# Designing a minibinder against ArsN2

An arginine stands on a helix of ArsN2, an arsenic resistance N-acetyltransferase from Cupriavidus, lending a positive charge to a patch of leucines and alanines. Our 75-residue minibinder faces this patch. All structures and binding outcomes here are computed, and none is measured.

Target: MMRPHNATEKDCQDVLDLLAACGLPLDGVASQIDNFLVVRDNAGLLGCAGVENHGQVAVLRSVAVAGRARSAGLGELLVAAMLAEARTRGAQSVVLQTTTAAGYFARLGFERIERACMPQELRDAISLREACPSCATVMQAAL

Starting binder: DMLAELEEEFEEYMGGVPEELREQARELARQEGSRMTLISAWRRVKDVARRYGYEDDDELEDFLLELVILYRRAQ

The predicted pose of the binder on its target:
């Protein structure tokens, strides 16, 4: 399996470049680079994700798959690798917030949930990084 | 071939996976591959592993899930 690695400062620009190429926000990424996972091959970054565990729930953010990885059909494998790492860190479920990719995550088996159905601590955690929380869809998957 | 490389890597790491489990992964991919989501495949792989006595083996579950994904792509 392609194994994610913890990002370090050396990965920061590559992560920013990938996020920009995917049309995703760059705010806060550099200051939180230690919370990112990356997957690489010989040509560079294949994917990344920000992962924060809050007890048995992991909050995923800034999930990005490089275009060449998507063209090679690796998107599902890359997401699976990120989820497996979250599970290794103790998560039994994952939540994410997305404005543009709800359909993609739904096809992977994530389910839309209402923000009000989440514990307040989780709601605060996912809202801190979103410029327009009411514009985004919250999704959940059990691991 | 990614499938062959994955099976070789896992054989080296764990000494192999029972053929029954590999066949169950193939069967899952064959019967339900186009209808399974990633998350539902994960649940089914966990159920398969549990039935064969390998419950809570994260490495095996990850391997089986990867096999299911790769087998259905090969179809």

Substitutions always refer to the binder. Each variant is built on the running best, initially the starting design, and compared with it.

## Variant 1

Problem: Is L38F/D62G/E66Y tolerated without loss of affinity?

Solution: No, predicted affinity falls sharply, and no reliable complex emerges. Originally, the binder's Leu38, on helix 3, nestles among target Glu76, Val79, Ala80 and Leu108. On its helix 4, Asp62 pairs with target Arg87 and Glu66 touches target Leu77. Crowding or a lost salt bridge could be responsible.

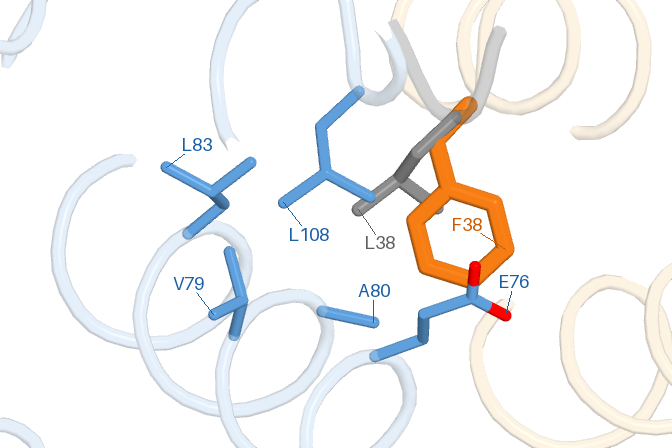
L38F beside target Glu76, Val79, Ala80, Leu83 and Leu108, with the old side chain gray, the new one orange and target residues blue. In every panel, a dashed line is a polar contact in that particular model; only those that persist from model to model count as bonds in the text.

## Variant 2

Problem: How does I39E/L65V/R72W affect the thermodynamic favourability of binding?

Solution: Predicted favourability plunges, leaving the pose uncertain. A charge replaces binder Ile39, which lies against target Gly109 and Ala141, while tryptophan removes a salt bridge to target Glu76. Either may be costly. Binder Leu65 only grazes target Ala80 beforehand.

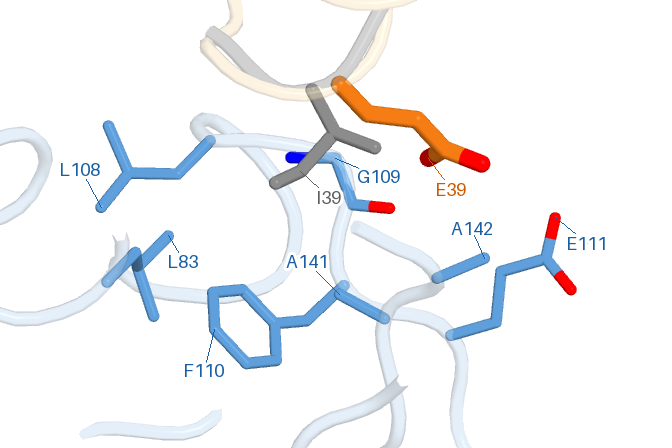
I39E, laid onto the earlier pose, near target Leu108, Gly109, Phe110 and Ala141.

## Variant 3

Problem: Suppose we introduce T37I. What happens to binding?

Solution: Predicted binding decreases greatly, with no dependable pose. The binder's loop residue Thr37 rests on target Arg107, Leu108 and Gly109. Isoleucine keeps the branching but adds bulk and lacks the hydroxyl, suggesting that this spot suits something small and polar.

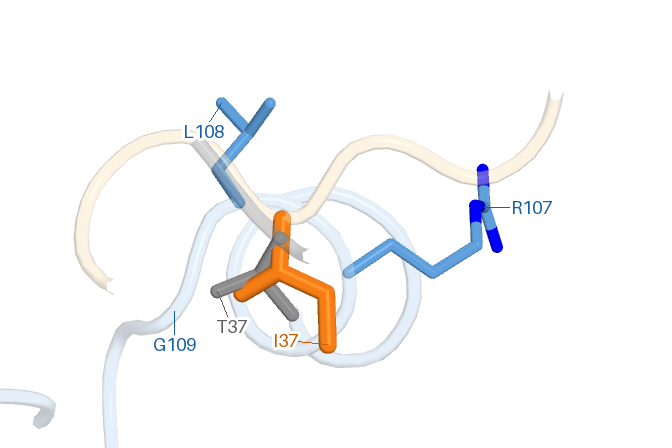
T37I beside target Arg107, Leu108 and Gly109.

## Variant 4

Problem: Should M2L/L38G/D58H be avoided?

Solution: Yes, predicted binding drops steeply. Glycine barely reaches the target surface that binder Leu38 covers, and histidine keeps contact with target Arg87 but loses the salt bridge. Binder residue 2 shifts from target Leu74 to target Met2. Lost packing and charge pairing plausibly both contribute.

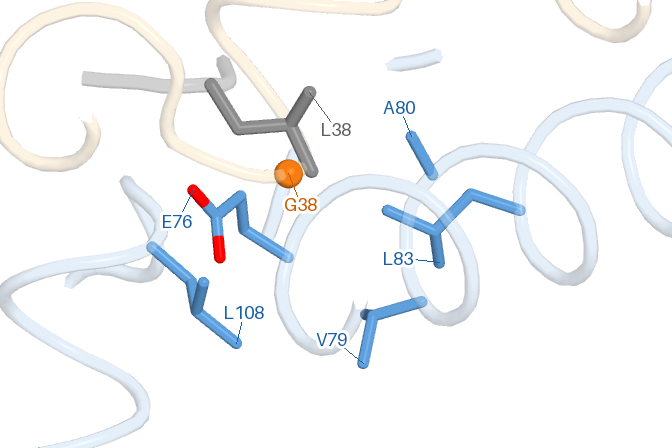
L38G among target Glu76, Val79, Ala80, Leu83 and Leu108.

## Variant 5

Problem: Does L38K help or hurt?

Solution: It hurts predicted binding badly, and the binder finds no convincing placement. The original leucine packs against target Val79, Ala80 and Leu108 and shares a backbone hydrogen bond with the last. Despite target Glu76 nearby, this largely nonpolar hollow probably accommodates a charge poorly.

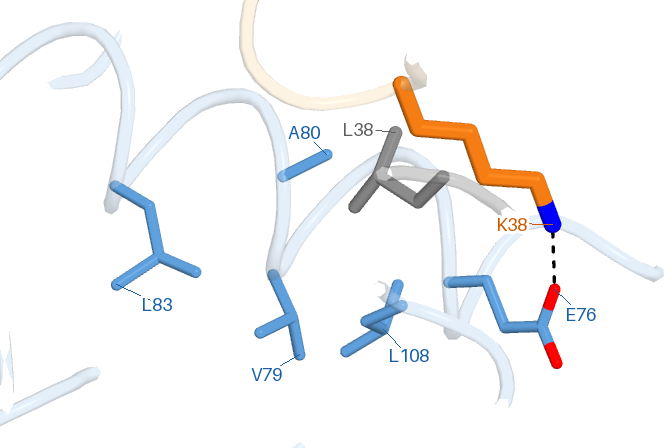
L38K among target Glu76, Val79, Ala80, Leu83 and Leu108.

## Variant 6

Problem: Is T37L/L38M/E66V tolerated without loss of affinity?

Solution: No, much predicted affinity is lost, and the pose is unresolved. Two neighbours that grip target Leu108 change together, along with a contact to target Leu77. Hydrophobicity alone seems insufficient, though we cannot apportion the blame.

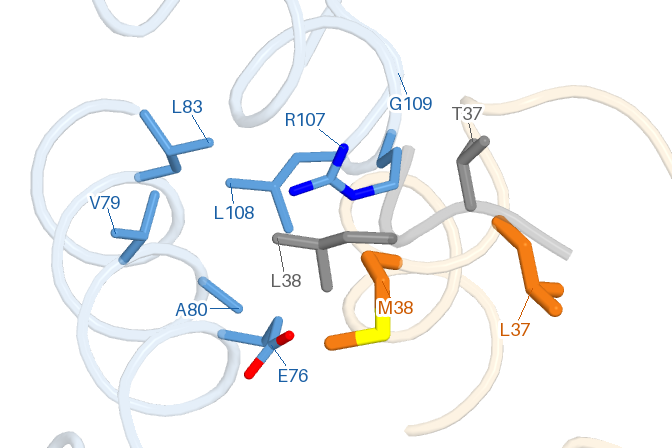
L38M and T37L near target Val79, Ala80, Arg107, Leu108 and Gly109.

## Variant 7

Problem: How does E66L affect the favourability of binding?

Solution: It goes far down in the prediction. The binder's glutamate packs against target Leu77, whereas leucine only brushes that residue and target Met1. Binder Arg73 gains a hydrogen bond to the backbone of target Gly73. These modest shifts hardly explain so large a loss.

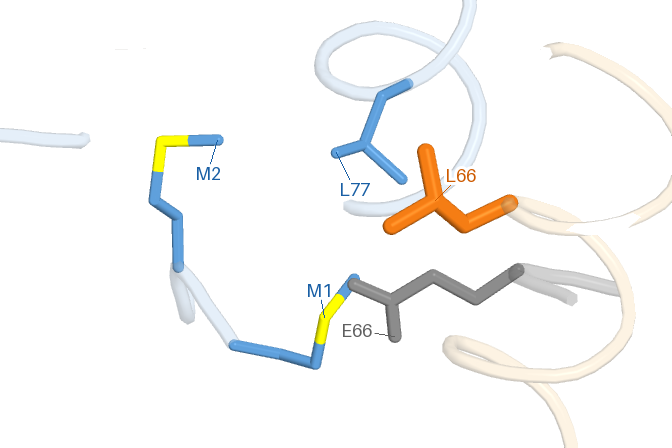
E66L near target Met1, Met2 and Leu77.

## Variant 8

Problem: What happens to binding if we introduce T37I/E59M/R72D?

Solution: Expected binding decreases heavily, without a trustworthy pose. T37I is already damaging alone. The other substitutions remove the partners of target Arg3 and Glu76, and aspartate may repel that glutamate.

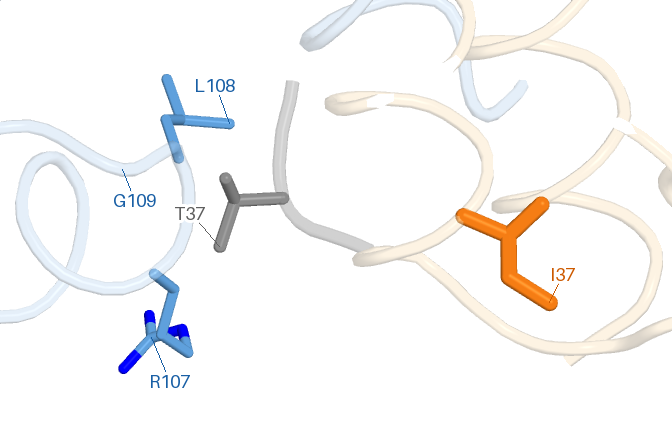
T37I, laid onto the earlier pose, beside target Arg107, Leu108 and Gly109.

## Variant 9

Problem: Should W42Y be avoided?

Solution: No, it boosts predicted binding and becomes the running best. On binder helix 3, tryptophan spans target Leu83, Ala84, Arg87 and Leu143, while tyrosine keeps just the two leucines. Binder Ile39 now reaches target Leu83 and Phe110, and binder Glu9 packs against target Arg3. The smaller ring may let its neighbours settle, outweighing losses such as binder Glu61's salt bridge to target Arg87.

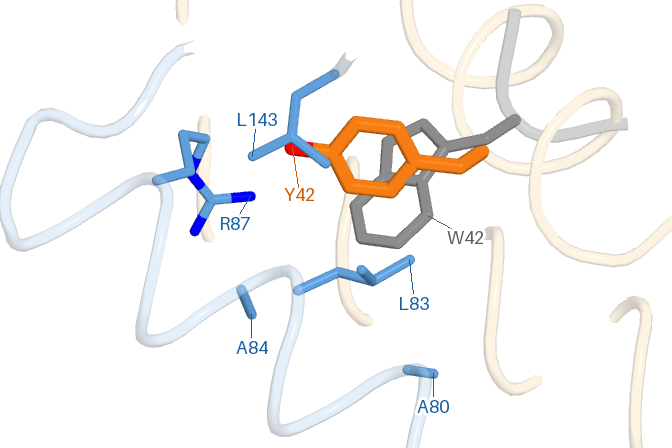
W42Y among target Leu83, Ala84, Arg87 and Leu143.

## Variant 10

Problem: Does E61F help or hurt?

Solution: It hurts the prediction greatly, so we keep W42Y alone. Binder Glu61, on helix 4, now has no stable partner, and phenylalanine adds packing against target Arg87. Elsewhere, binder Glu9 loses both packing and charge pairing with target Arg3. The new local contact evidently does not guarantee a better interface.

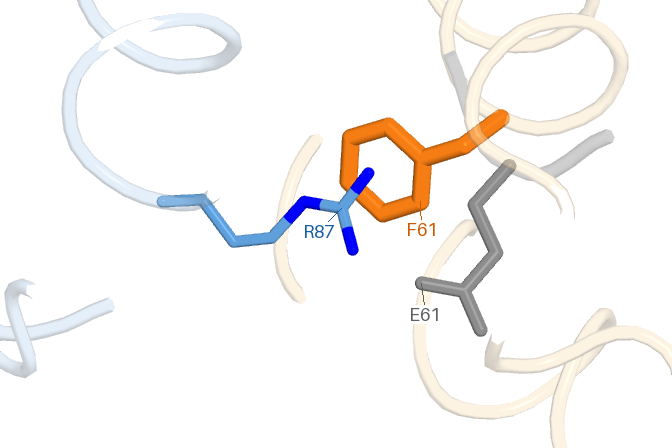
E61F beside target Arg87.

## Variant 11

Problem: Is E11R/R22L/D62E tolerated without loss of affinity?

Solution: No, predicted affinity declines. Binder positions 11 and 22 make no lasting target contact before or after. The longer acid at 62 trades target Arg87 for a salt bridge with target Arg3 and packing on target Ala84. Binder Tyr42 also loses target Leu83, but the cause remains unclear.

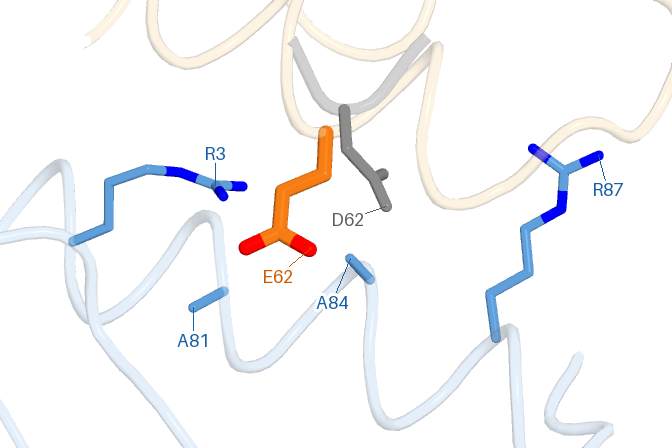
D62E among target Arg3, Ala81, Ala84 and Arg87.

## Variant 12

Problem: How does M14V/D62E/R72K affect the favourability of binding?

Solution: Computed favourability goes down. Binder Glu62 again turns to target Arg3 and Ala84, Lys72 pairs with target Glu76, and position 14 stays off the interface. Meanwhile, binder Met2 and Glu9 lose packing, which may outweigh the new charge pairs.

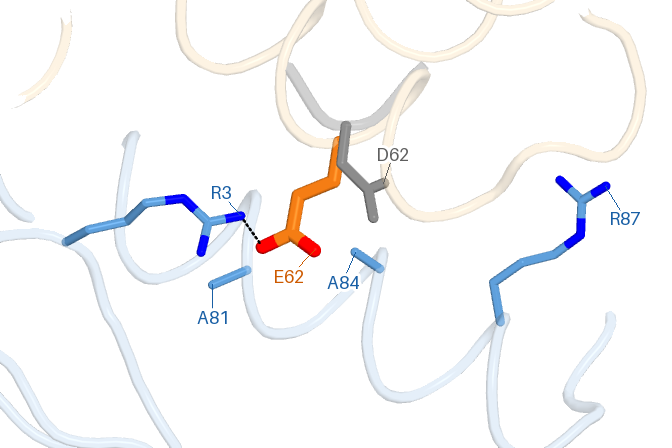
D62E among target Arg3, Ala81, Ala84 and Arg87.

## Variant 13

Problem: Suppose we make L38F/Y42H/L65F. What happens to binding?

Solution: Predicted binding collapses, and no credible pose remains. Bulky rings replace the leucines that touch target Val79, Leu108 and Ala80, while a smaller, more polar ring replaces the tyrosine against target Leu83 and Leu143. Crowding and poorer nonpolar packing are both plausible.

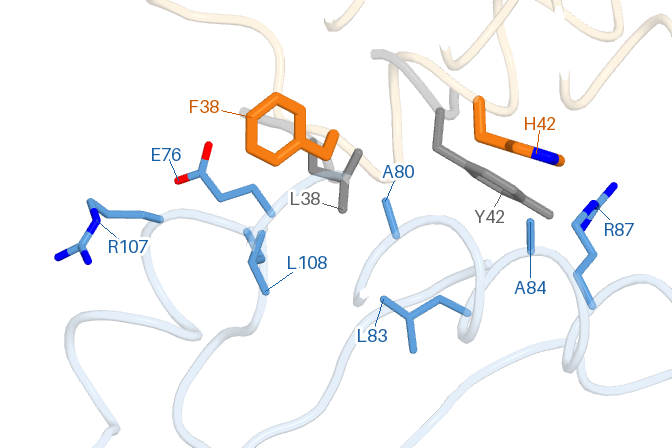
L38F and Y42H near target Ala80, Leu83, Arg87 and Leu108.

## Variant 14

Problem: Should R72K be avoided?

Solution: Yes, predicted binding drops. In the running best, binder Arg72 scarcely touches target Glu76, whereas lysine forms a salt bridge with it. However, binder Ile39 loses target Leu83, and binder Phe63 loses target Arg3. An exposed charge pair may be worth less than that packing.

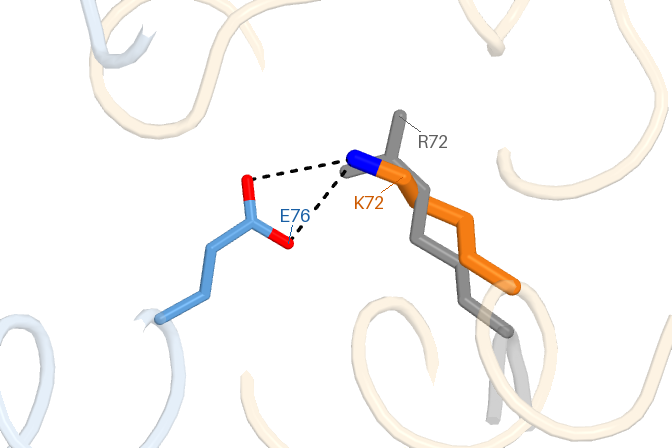
R72K beside target Glu76.

## Variant 15

Problem: Does E9L help or hurt?

Solution: It hurts predicted binding severely. Glu9, on binder helix 1, packs and pairs with target Arg3, while leucine holds no target contact. Binder Ile39 and Tyr42 also lose target Leu83. The glutamate may help position the whole binder.

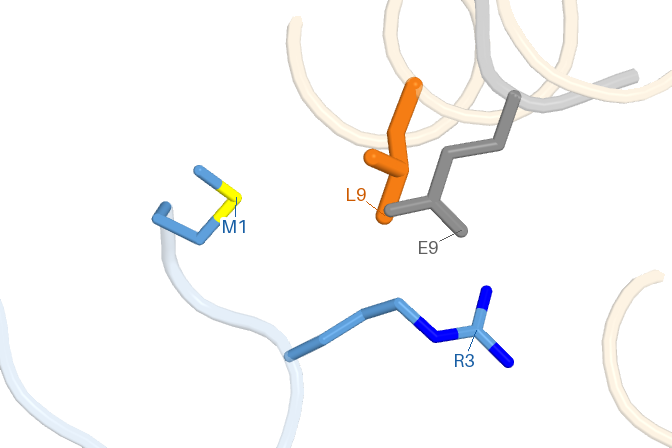
E9L near target Met1 and Arg3.

## Variant 16

Problem: Is E32Y/E61F/D62E tolerated without loss of affinity?

Solution: Yes, predicted affinity even improves, making this the running best. Binder loop position 32, previously unengaged, now packs against and hydrogen bonds to target Glu76. Binder Phe61 covers target Ala84 and Arg87, and Glu62 leaves that arginine for Ala84. Binder Leu6 gains target Met2 and Leu77, although Glu9 loses its salt bridge. E61F and D62E appear earlier in losing variants and E32Y is never tested alone, so the credit belongs to the combination.

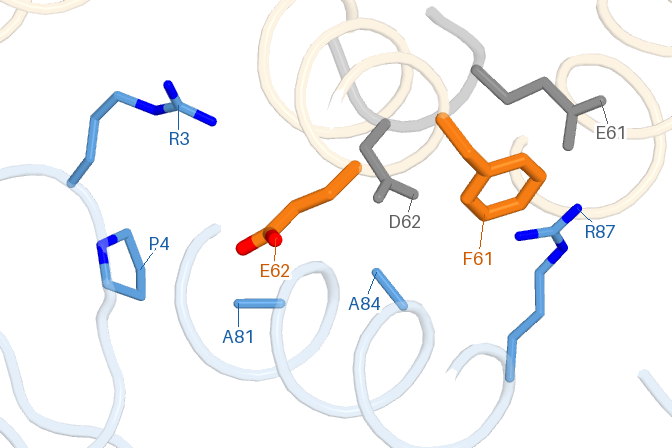
D62E and E61F near target Arg3, Ala81, Ala84 and Arg87.

## What the target wants

The best design overall carries E32Y/W42Y/E61F/D62E. Its predicted binding is far better than the start's, and its interface is modelled with confidence.

Final binder: DMLAELEEEFEEYMGGVPEELREQARELARQYGSRMTLISAYRRVKDVARRYGYEDDDELFEFLLELVILYRRAQ

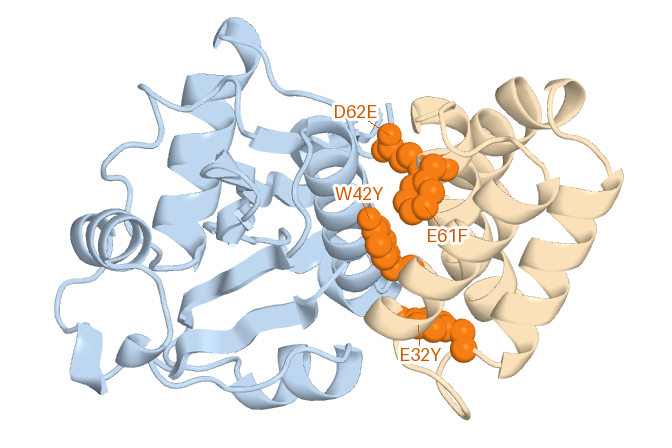
The final complex, with the target pale blue, the binder pale orange and the changed side chains as orange spheres.

The predictions favor a closely fitted nonpolar centre. Binder Leu38 and Ile39 both hydrogen bond through their backbones to target Leu108 and pack against target Leu83. Beside them, position 37 prefers threonine to isoleucine, and position 42 prefers tyrosine to tryptophan against target Leu83 and Leu143.

Around this centre, the favored binder keeps Glu9 against the target's N-terminus, Asp58 paired with target Arg87, Glu66 paired with target Arg3, and arginine rather than lysine at 72. Its Tyr32, Phe61 and Glu62 are supported only as a set.

The predictions argue against lysine at binder position 38, where every replacement tried belongs to a much poorer variant, and against leucine at 9 or 66. They also caution against adding a salt bridge or an aromatic contact at the expense of packing elsewhere.